Interviewer: The target is a DUF6980 domain-containing protein: MNKHCCRDMEDAITLDCDQHIDVLECPDVLVSYIPKFDEYGLIIHDGGSSSLEIRFCPWCGSKLPESKREAWFGRLEELGFDDPSEQNIPEEFESDAWYRNT

The starting antibody Fv is: VH: EVQLVESGGGLVQPGGSLRLSCAASGFIFIHSAMNWVRQAPGKGLEWVGQIENFLLEGTTHYAESVKGRFTISRDDSKNSLYLQMNSLKTEDTAVYYCARFRRYPSYGIDYWGQGTTVTVSS VL: DIVMTQTPLSLSVTPGQPASISCKSSQSVVSGSGRIYLNWVLQKPGQSPQRLIYEASNRDSGVPDRFSGSGSGTDFTLKISRVEAEDVGVYYCMQDYDPPTFGQGTKLEIK

This is the structural model for those sequences.
């Protein structure tokens, strides 16, 4: 599915900001979505890049998918990529493509 | 000051193709969803399509009247929005507007370009 | 698609008199959190469209206070308390709750 669970979730993860180049530094942006991990999180605005994974939509209450972050690293390790940030990984792992067909 | 400048309009025969461009300045382009809206001569406004910002990975949406024929793209490094129009029909004759969408602080399409004219006739 | 229906499609108004334009949507344009995805747009003769009202009732910057918007759900109204010559043009309601759609437009003229 290309669509998020409700319009309030979609608006929250796509909130724009004219004041910050990195939108995640904007204090008004509270929710993140990371497509390659299918992961929703609450952004921790402490000067870092941390977020807390959430399992339910705070507006409509729908159950959200479990993050595929661990599976992503595991699949890449099986393919011979043990340091993906420093390696040229397959293009499908930079988006939802690596899990969309399952 | 937000500026949106459309270009690439012209005369084209039915079945032809045309590519429109929109140059944006005065705001952080990659953060905004962008729209194409058209207006046929003497008619009202018709939404053509939207391309989302980078947080939604540039997902595109189209009006039914143009699906399969029109393609919206963006180049965030050039602050540019594009509309590729293929298999053009006489009913596609219109002024095409580039339009910015914002979710904050005010929700909706808040800036419109001056438009570029596309005429499809034999 | 959400169909937007405007009434009337044409208005002829004496300067200084009020005007009212109705817009009805085929389904609600309000989110679960209560945000109203209804805008009013004016296109003056020979000009590009410009937004007047966002979120049903908020005037955009520079819009005179004689313009007011109201409504929720599916039923919306734009009012001009005292029409002036500069108000001539075509008024559109539009929703962007789902893929954006526009009403047919209401042409305002001075008689």
């Amino acid at each position: 599915m290309n669509k998020h669970c409700c319009r309030d979730m979609e608006d929250a993860i796509t909130l724009d900001c004219d004041q910050h180049i990195d939108v995640l530094e904007c204090p008004d942006v509270l929710v993140s979505y990371i497509p390659k991990f299918d992961e929703y999180g609450l952004i921790i605005h402490d000067g870092g890049s941390s977020s807390l994974e959430i399992r339910f939509c705070p507006w409509c209450g729908s159950k959200l998918p479990e993050s595929k972050r661990e599976a992503w690293f595991g699949r890449l390790e099986e393919l011979g990529f043990d340091d993906p940030s420093e390696q040229n990984i397959p293009e499908e792992f930079e988006s939802d493509a690596w899990y969309r067909n399952t | 000051e937000v500026q949106l400048v459309e270009s690439g309009g012209g005369l084209v025969q039915p079945g032809g193709s045309l590519r429109l461009s929109c140059a944006a300045s005065g705001f952080i382009f990659i953060h905004s969803a962008m729209n194409w809206v058209r207006q046929a001569p003497g008619k009202g406004l018709e939404w053509v399509g939207q391309i989302e910002n980078f947080l939604l990975e540039g997902t595109t949406h189209y009006a039914e009247s143009v699906k399969g024929r029109f393609t919206i793209s963006r180049d965030d490094s050039k602050n540019s929005l594009y509309l590729q129009m293929n298999s053009l029909k006489t009913e596609d004759t219109a002024v095409y507007y580039c339009a910015r969408f914002r979710r904050y602080p005010s929700y909706g399409i808040d800036y419109w370009g001056q438009g570029t004219t596309v005429t499809v006739s034999s | 698609d959400i169909v937007m229906t405007q009434t009337p499609l044409s208005l002829s108004v004496t300067p200084g008199q009020p005007a009212s334009i109705s817009c009805k949507s085929s389904q609600s344009v309000v989110s679960g959190s209560g945000r109203i995805y209804l805008n009013w747009v004016l296109q003056k003769p020979g000009q590009s469209p410009q937004r007047l009202i966002y979120e049903a009732s908020n005037r955009d910057s520079g819009v005179p206070d004689r313009f007011s918007g109201s409504g929720s759900g599916t039923d919306f109204t734009l009012k001009i308390s005292r029409v002036e010559a500069e108000d001539v043009g075509v008024y559109y309601c539009m929703q962007d709750y789902d893929p954006p759609t526009f009403g047919q437009g209401t042409k305002l003229e001075i008689k």

The structures and binding changes all come from computation, not measurement.

How does HC L55D, numbering sequentially along each chain, stack up against the starting template?

Designer: Roughly level in predicted binding, so the template stays. In CDR-H2, HC Leu55 rests against target Thr14 and Val23, while aspartate only grazes Val23. That hydrophobic packing seems dispensable.

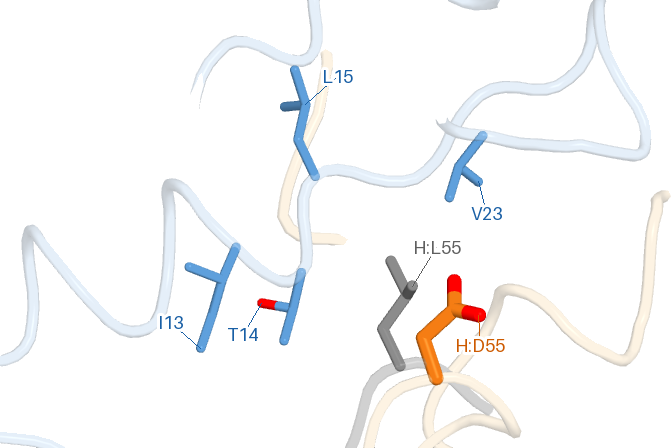
HC L55D is shown with the old side chain gray, the new one orange, and target residues including Thr14 and Val23 blue. The close-ups each come from a single predicted structure, whose polar contacts are dashed; the discussion ignores those that don't recur across predictions.

Interviewer: Is LC S31Y an upgrade?

Designer: No, it's a predicted sideways move and isn't kept. LC Ser31 in CDR-L1 hydrogen-bonds to target Asp8, whereas tyrosine finds no lasting contact. A new salt bridge between HC Glu57 and target Lys3 may compensate.

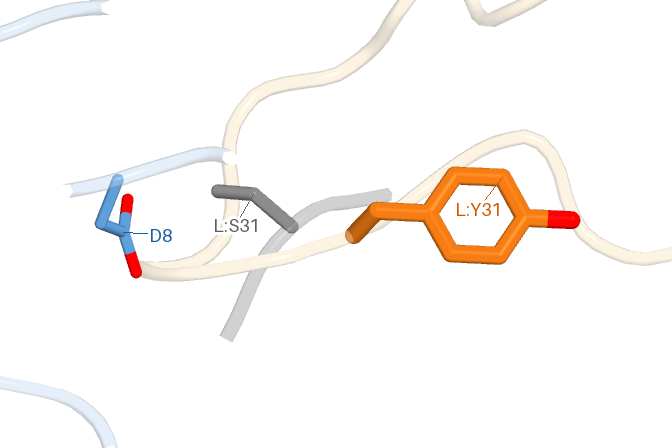
LC S31Y is shown with target Asp8.

Interviewer: I'm deciding whether to order LC D96W. Does it bind better or worse?

Designer: About the same in the model, so the template stands. Both residues at this CDR-L3 position bond to target Arg7 through their backbone. Tryptophan adds packing against target Met1, with no evident benefit.

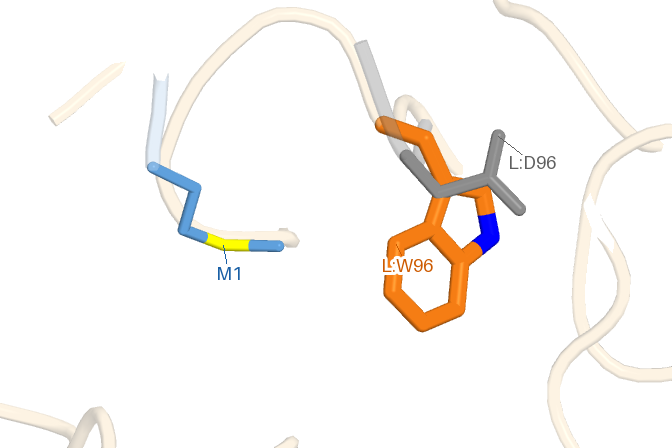
LC D96W is shown with target Met1.

Interviewer: Which way does binding move with HC Y107P?

Designer: Upward: predicted binding improves, and this becomes the template. HC Tyr107 in CDR-H3 hydrogen-bonds to target Arg7 and Asp11, while proline holds no consistent contact. Elsewhere, HC Tyr104 gains packing against target Asp28. Proline's rigid ring may favor a loop shape worth more than the lost bonds.

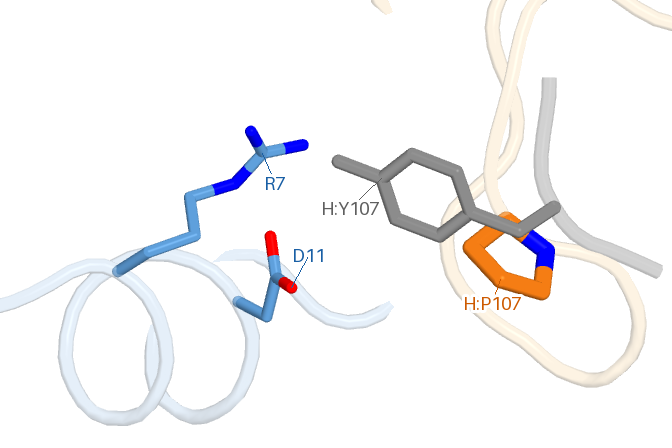
HC Y107P is shown with target Arg7 and Asp11.

Interviewer: Is LC Y97W harmful or helpful?

Designer: Neither, by the prediction, so tyrosine stays. Either aromatic residue in CDR-L3 lies against target Arg7 and makes a backbone hydrogen bond to it. The larger ring finds nothing extra.

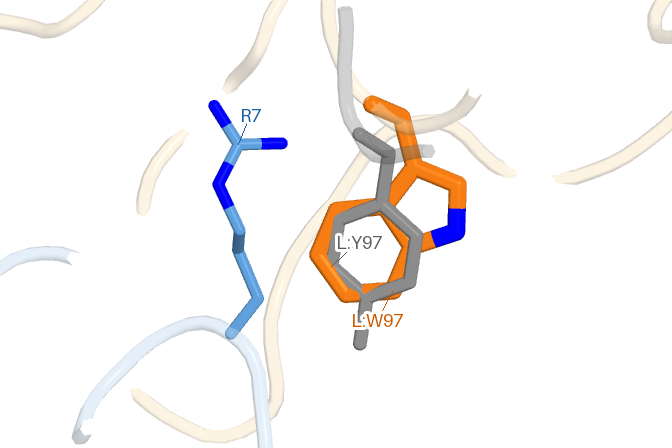
LC Y97W is shown with target Arg7.

Interviewer: What would you expect LC S31H to do to binding, if anything?

Designer: I'd expect it to weaken binding greatly, so serine stays. LC Ser31 hydrogen-bonds to target Asp8, but with histidine the complex cannot be placed reliably. Tyrosine is tolerated here on the earlier template, so neither bulk nor losing that bond is a sufficient explanation.

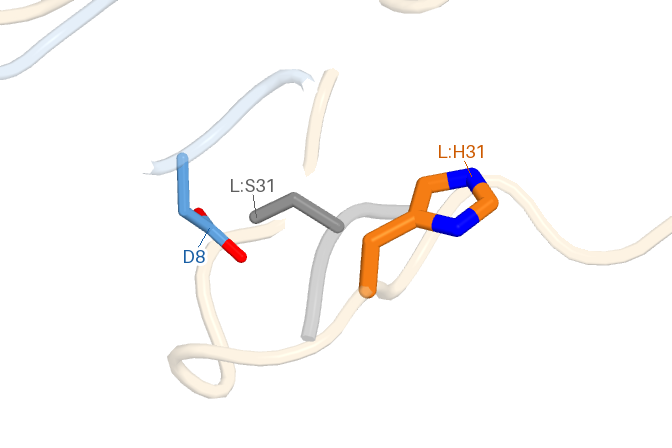
LC S31H is shown with target Asp8.

Interviewer: How does HC H31R compare with the template?

Designer: Roughly level in the model, and it isn't adopted. HC His31 in CDR-H1 bonds to the target backbone at Cys17 and Ile21 and sits against Ile21 and Val23. Arginine instead bonds to the target backbone at Leu15 and His20, lying along Asp16, Cys17 and Ile21. It looks like an even exchange.

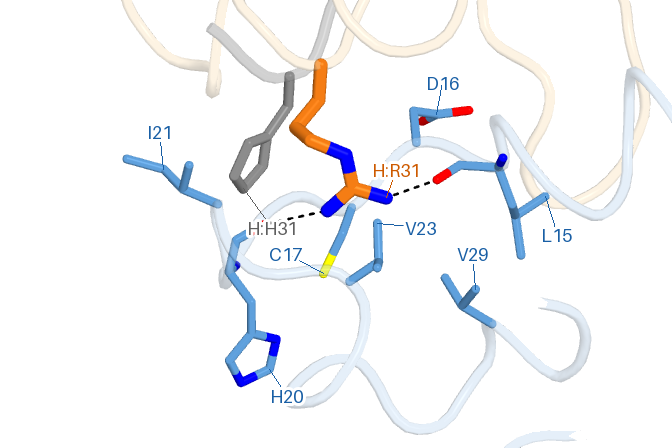
HC H31R is shown with target residues including Leu15, Cys17, His20 and Ile21.

Interviewer: Is LC S33G an upgrade?

Designer: Yes, a predicted upgrade, and the new template. LC Ser33 in CDR-L1 bonds to target Asp8 through both side chain and backbone. Glycine keeps only the backbone bond, and HC Asn53 loses one to target Thr14. The contacts don't explain the gain, though glycine may let the loop turn with less strain.

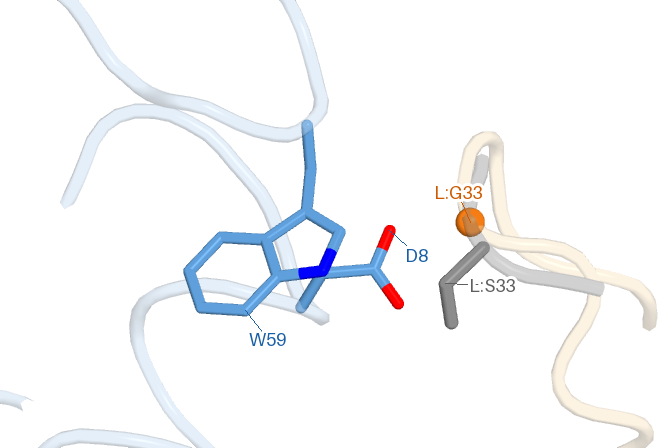
LC S33G is shown with target Asp8 and Trp59.

Interviewer: Suppose I order HC I28D with LC G33P. Better or worse?

Designer: Far worse in predicted binding, so neither carries forward. In the template, HC Ile28 in CDR-H1 touches target Asp18, and the LC Gly33 backbone bonds to target Asp8. This design has no dependable binding geometry. Aspartate may repel Asp18, and proline may distort the loop or remove a needed amide hydrogen, but their effects can't be separated.

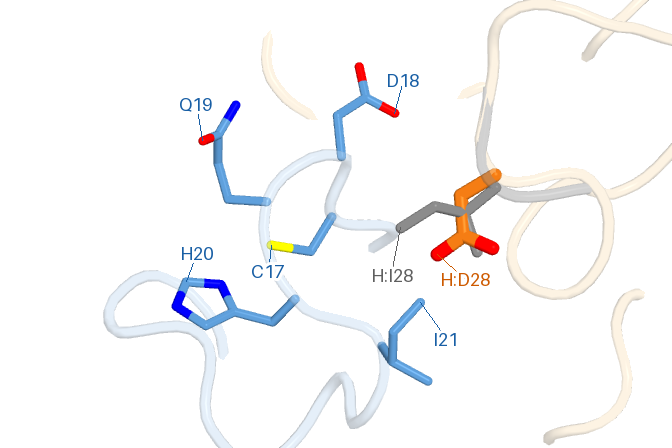
HC I28D is laid onto the earlier design's pose, with target Cys17 through Ile21.

Interviewer: In which direction does HC N53E shift binding?

Designer: No shift is predicted, and the template holds. HC Asn53 in CDR-H2 only brushes target Thr14, whereas glutamate packs against it and forms a hydrogen bond. Bringing negative charge toward an acidic surface may cancel that benefit.

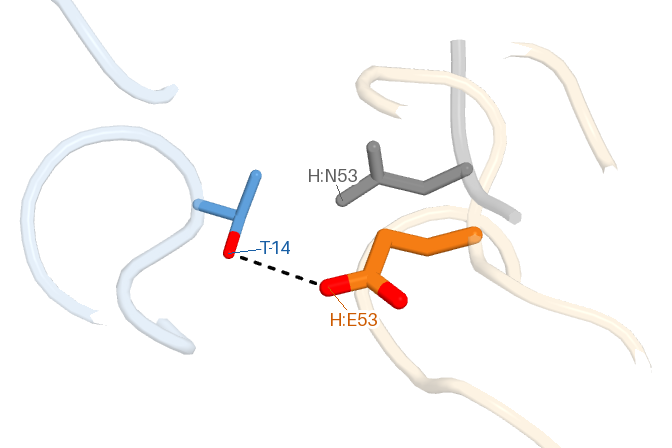
HC N53E is shown with target Thr14.

Interviewer: Does HC R102K help or harm?

Designer: Neither, according to the model, so arginine remains. Both residues reach from CDR-H3 to form salt bridges with target Asp16 and Asp18, suggesting that either positive side chain serves.

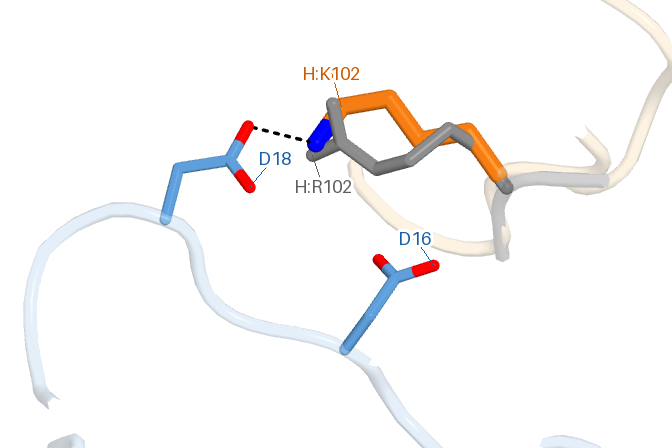
HC R102K is shown with target Asp16 and Asp18.

Interviewer: What do you expect from LC D96Y together with LC D98S?

Designer: I expect weaker binding, so both are left behind. In CDR-L3, LC Tyr96 preserves the backbone bond to target Arg7, and LC Ser98 skims Arg7 much as aspartate does. The contacts offer no explanation. Removing two negative charges near arginine might cost attraction, but neither substitution can be blamed alone.

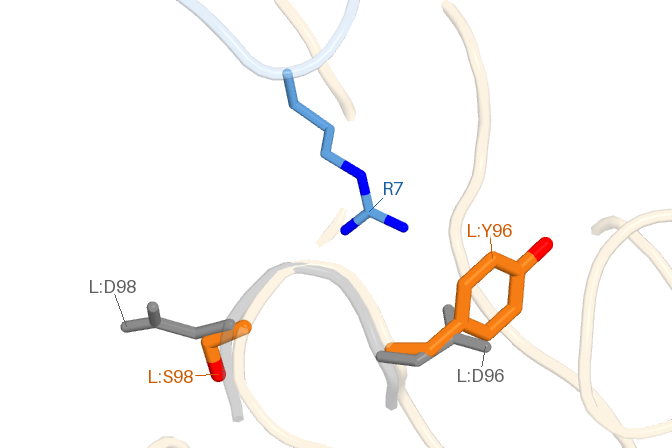
LC D96Y and LC D98S are shown with target Arg7.

Interviewer: How does HC N53Q plus LC G32H stack up?

Designer: Ahead in predicted binding, and both enter the template. HC Gln53 settles against target Thr14, which asparagine hardly reaches, and does so without glutamate's charge. In CDR-L1, LC Gly32 has only glancing contact with target Asp8, while histidine makes a backbone bond to it and packs against target Trp59 and Cys60. Either substitution, or both, could supply the gain.

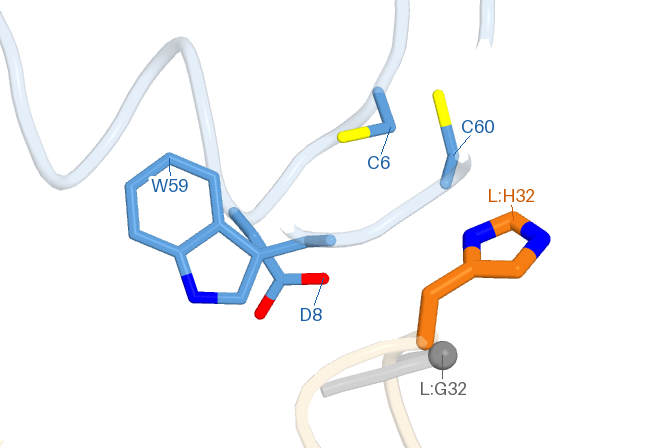
LC G32H is shown with target Cys6, Asp8, Trp59 and Cys60.

Interviewer: Is HC F54Y an upgrade?

Designer: Yes, the model makes it an upgrade, and it is carried forward. HC Phe54 in CDR-H2 has no persistent target contact. Tyrosine lightly touches target Ile21 and Val23, while HC Ile28 gains packing against target Gln19. The hydroxyl may suit a partly exposed position, but such light contacts leave the cause uncertain.

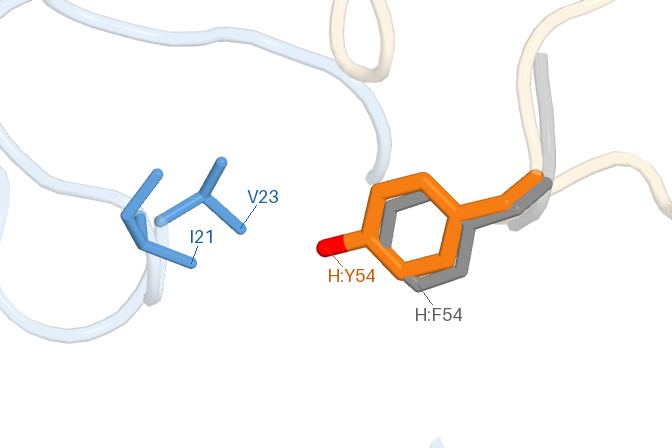
HC F54Y is shown with target Ile21 and Val23.

Interviewer: If I order HC P107Y, does it bind better or worse than the template?

Designer: Worse; predicted binding drops, so proline stays. HC Pro107 now rests against target Asp11. Tyrosine restores the hydrogen bonds to target Arg7 and Asp11, but HC Ile28 loses its backbone bond to target Asp18 and its packing against Gln19 and His20. Proline wins in both backgrounds, which fits a role in shaping CDR-H3.

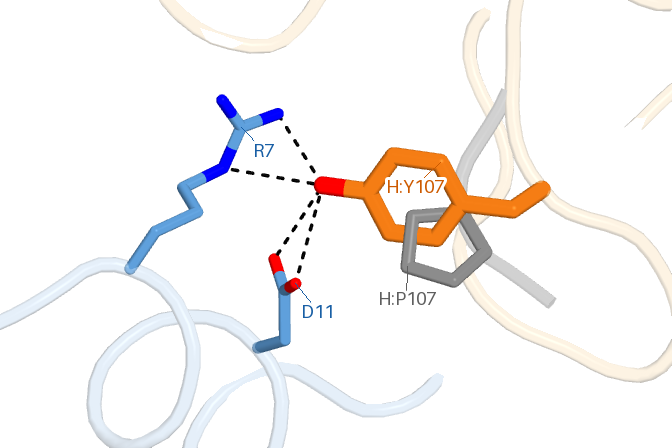
HC P107Y is shown with target Arg7 and Asp11.

Interviewer: Which design ranks highest overall?

Designer: The one carrying HC N53Q, F54Y and Y107P with LC G32H and S33G. It has a confidently modelled interface and is predicted to bind far better than the start: VH: EVQLVESGGGLVQPGGSLRLSCAASGFIFIHSAMNWVRQAPGKGLEWVGQIEQYLLEGTTHYAESVKGRFTISRDDSKNSLYLQMNSLKTEDTAVYYCARFRRYPSPGIDYWGQGTTVTVSS VL: DIVMTQTPLSLSVTPGQPASISCKSSQSVVSHGGRIYLNWVLQKPGQSPQRLIYEASNRDSGVPDRFSGSGSGTDFTLKISRVEAEDVGVYYCMQDYDPPTFGQGTKLEIK

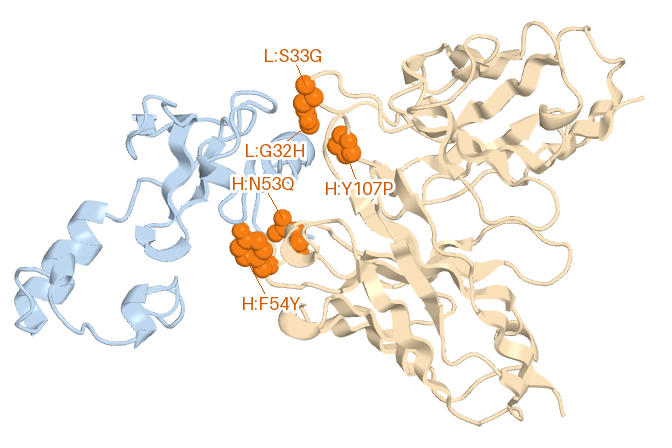
The whole final complex shows the target pale blue, the binder pale orange, and side chains that differ from the start as orange spheres.

Interviewer: What does this target want from a binder?

Designer: The predictions favor positive CDR-H3 side chains facing its acidic surface: HC Arg103 at target Asp11, and arginine or lysine at HC 102 beside target Asp16. HC Ile28 and His31 cover the target loop around Asp18 and Ile21. Target Arg7 takes backbone bonds from CDR-L3 and an aromatic ring at LC 97, while target Asp8 takes hydrogen bonds from CDR-L1.

Around those contacts, they favor proline at HC 107, glycine at LC 33, tyrosine at HC 54, and HC Gln53 together with LC His32. They disfavor LC His31, HC Asp28 combined with LC Pro33, and LC Tyr96 combined with LC Ser98. Extra contacts alone often bring no predicted gain, and loop shape may matter as much.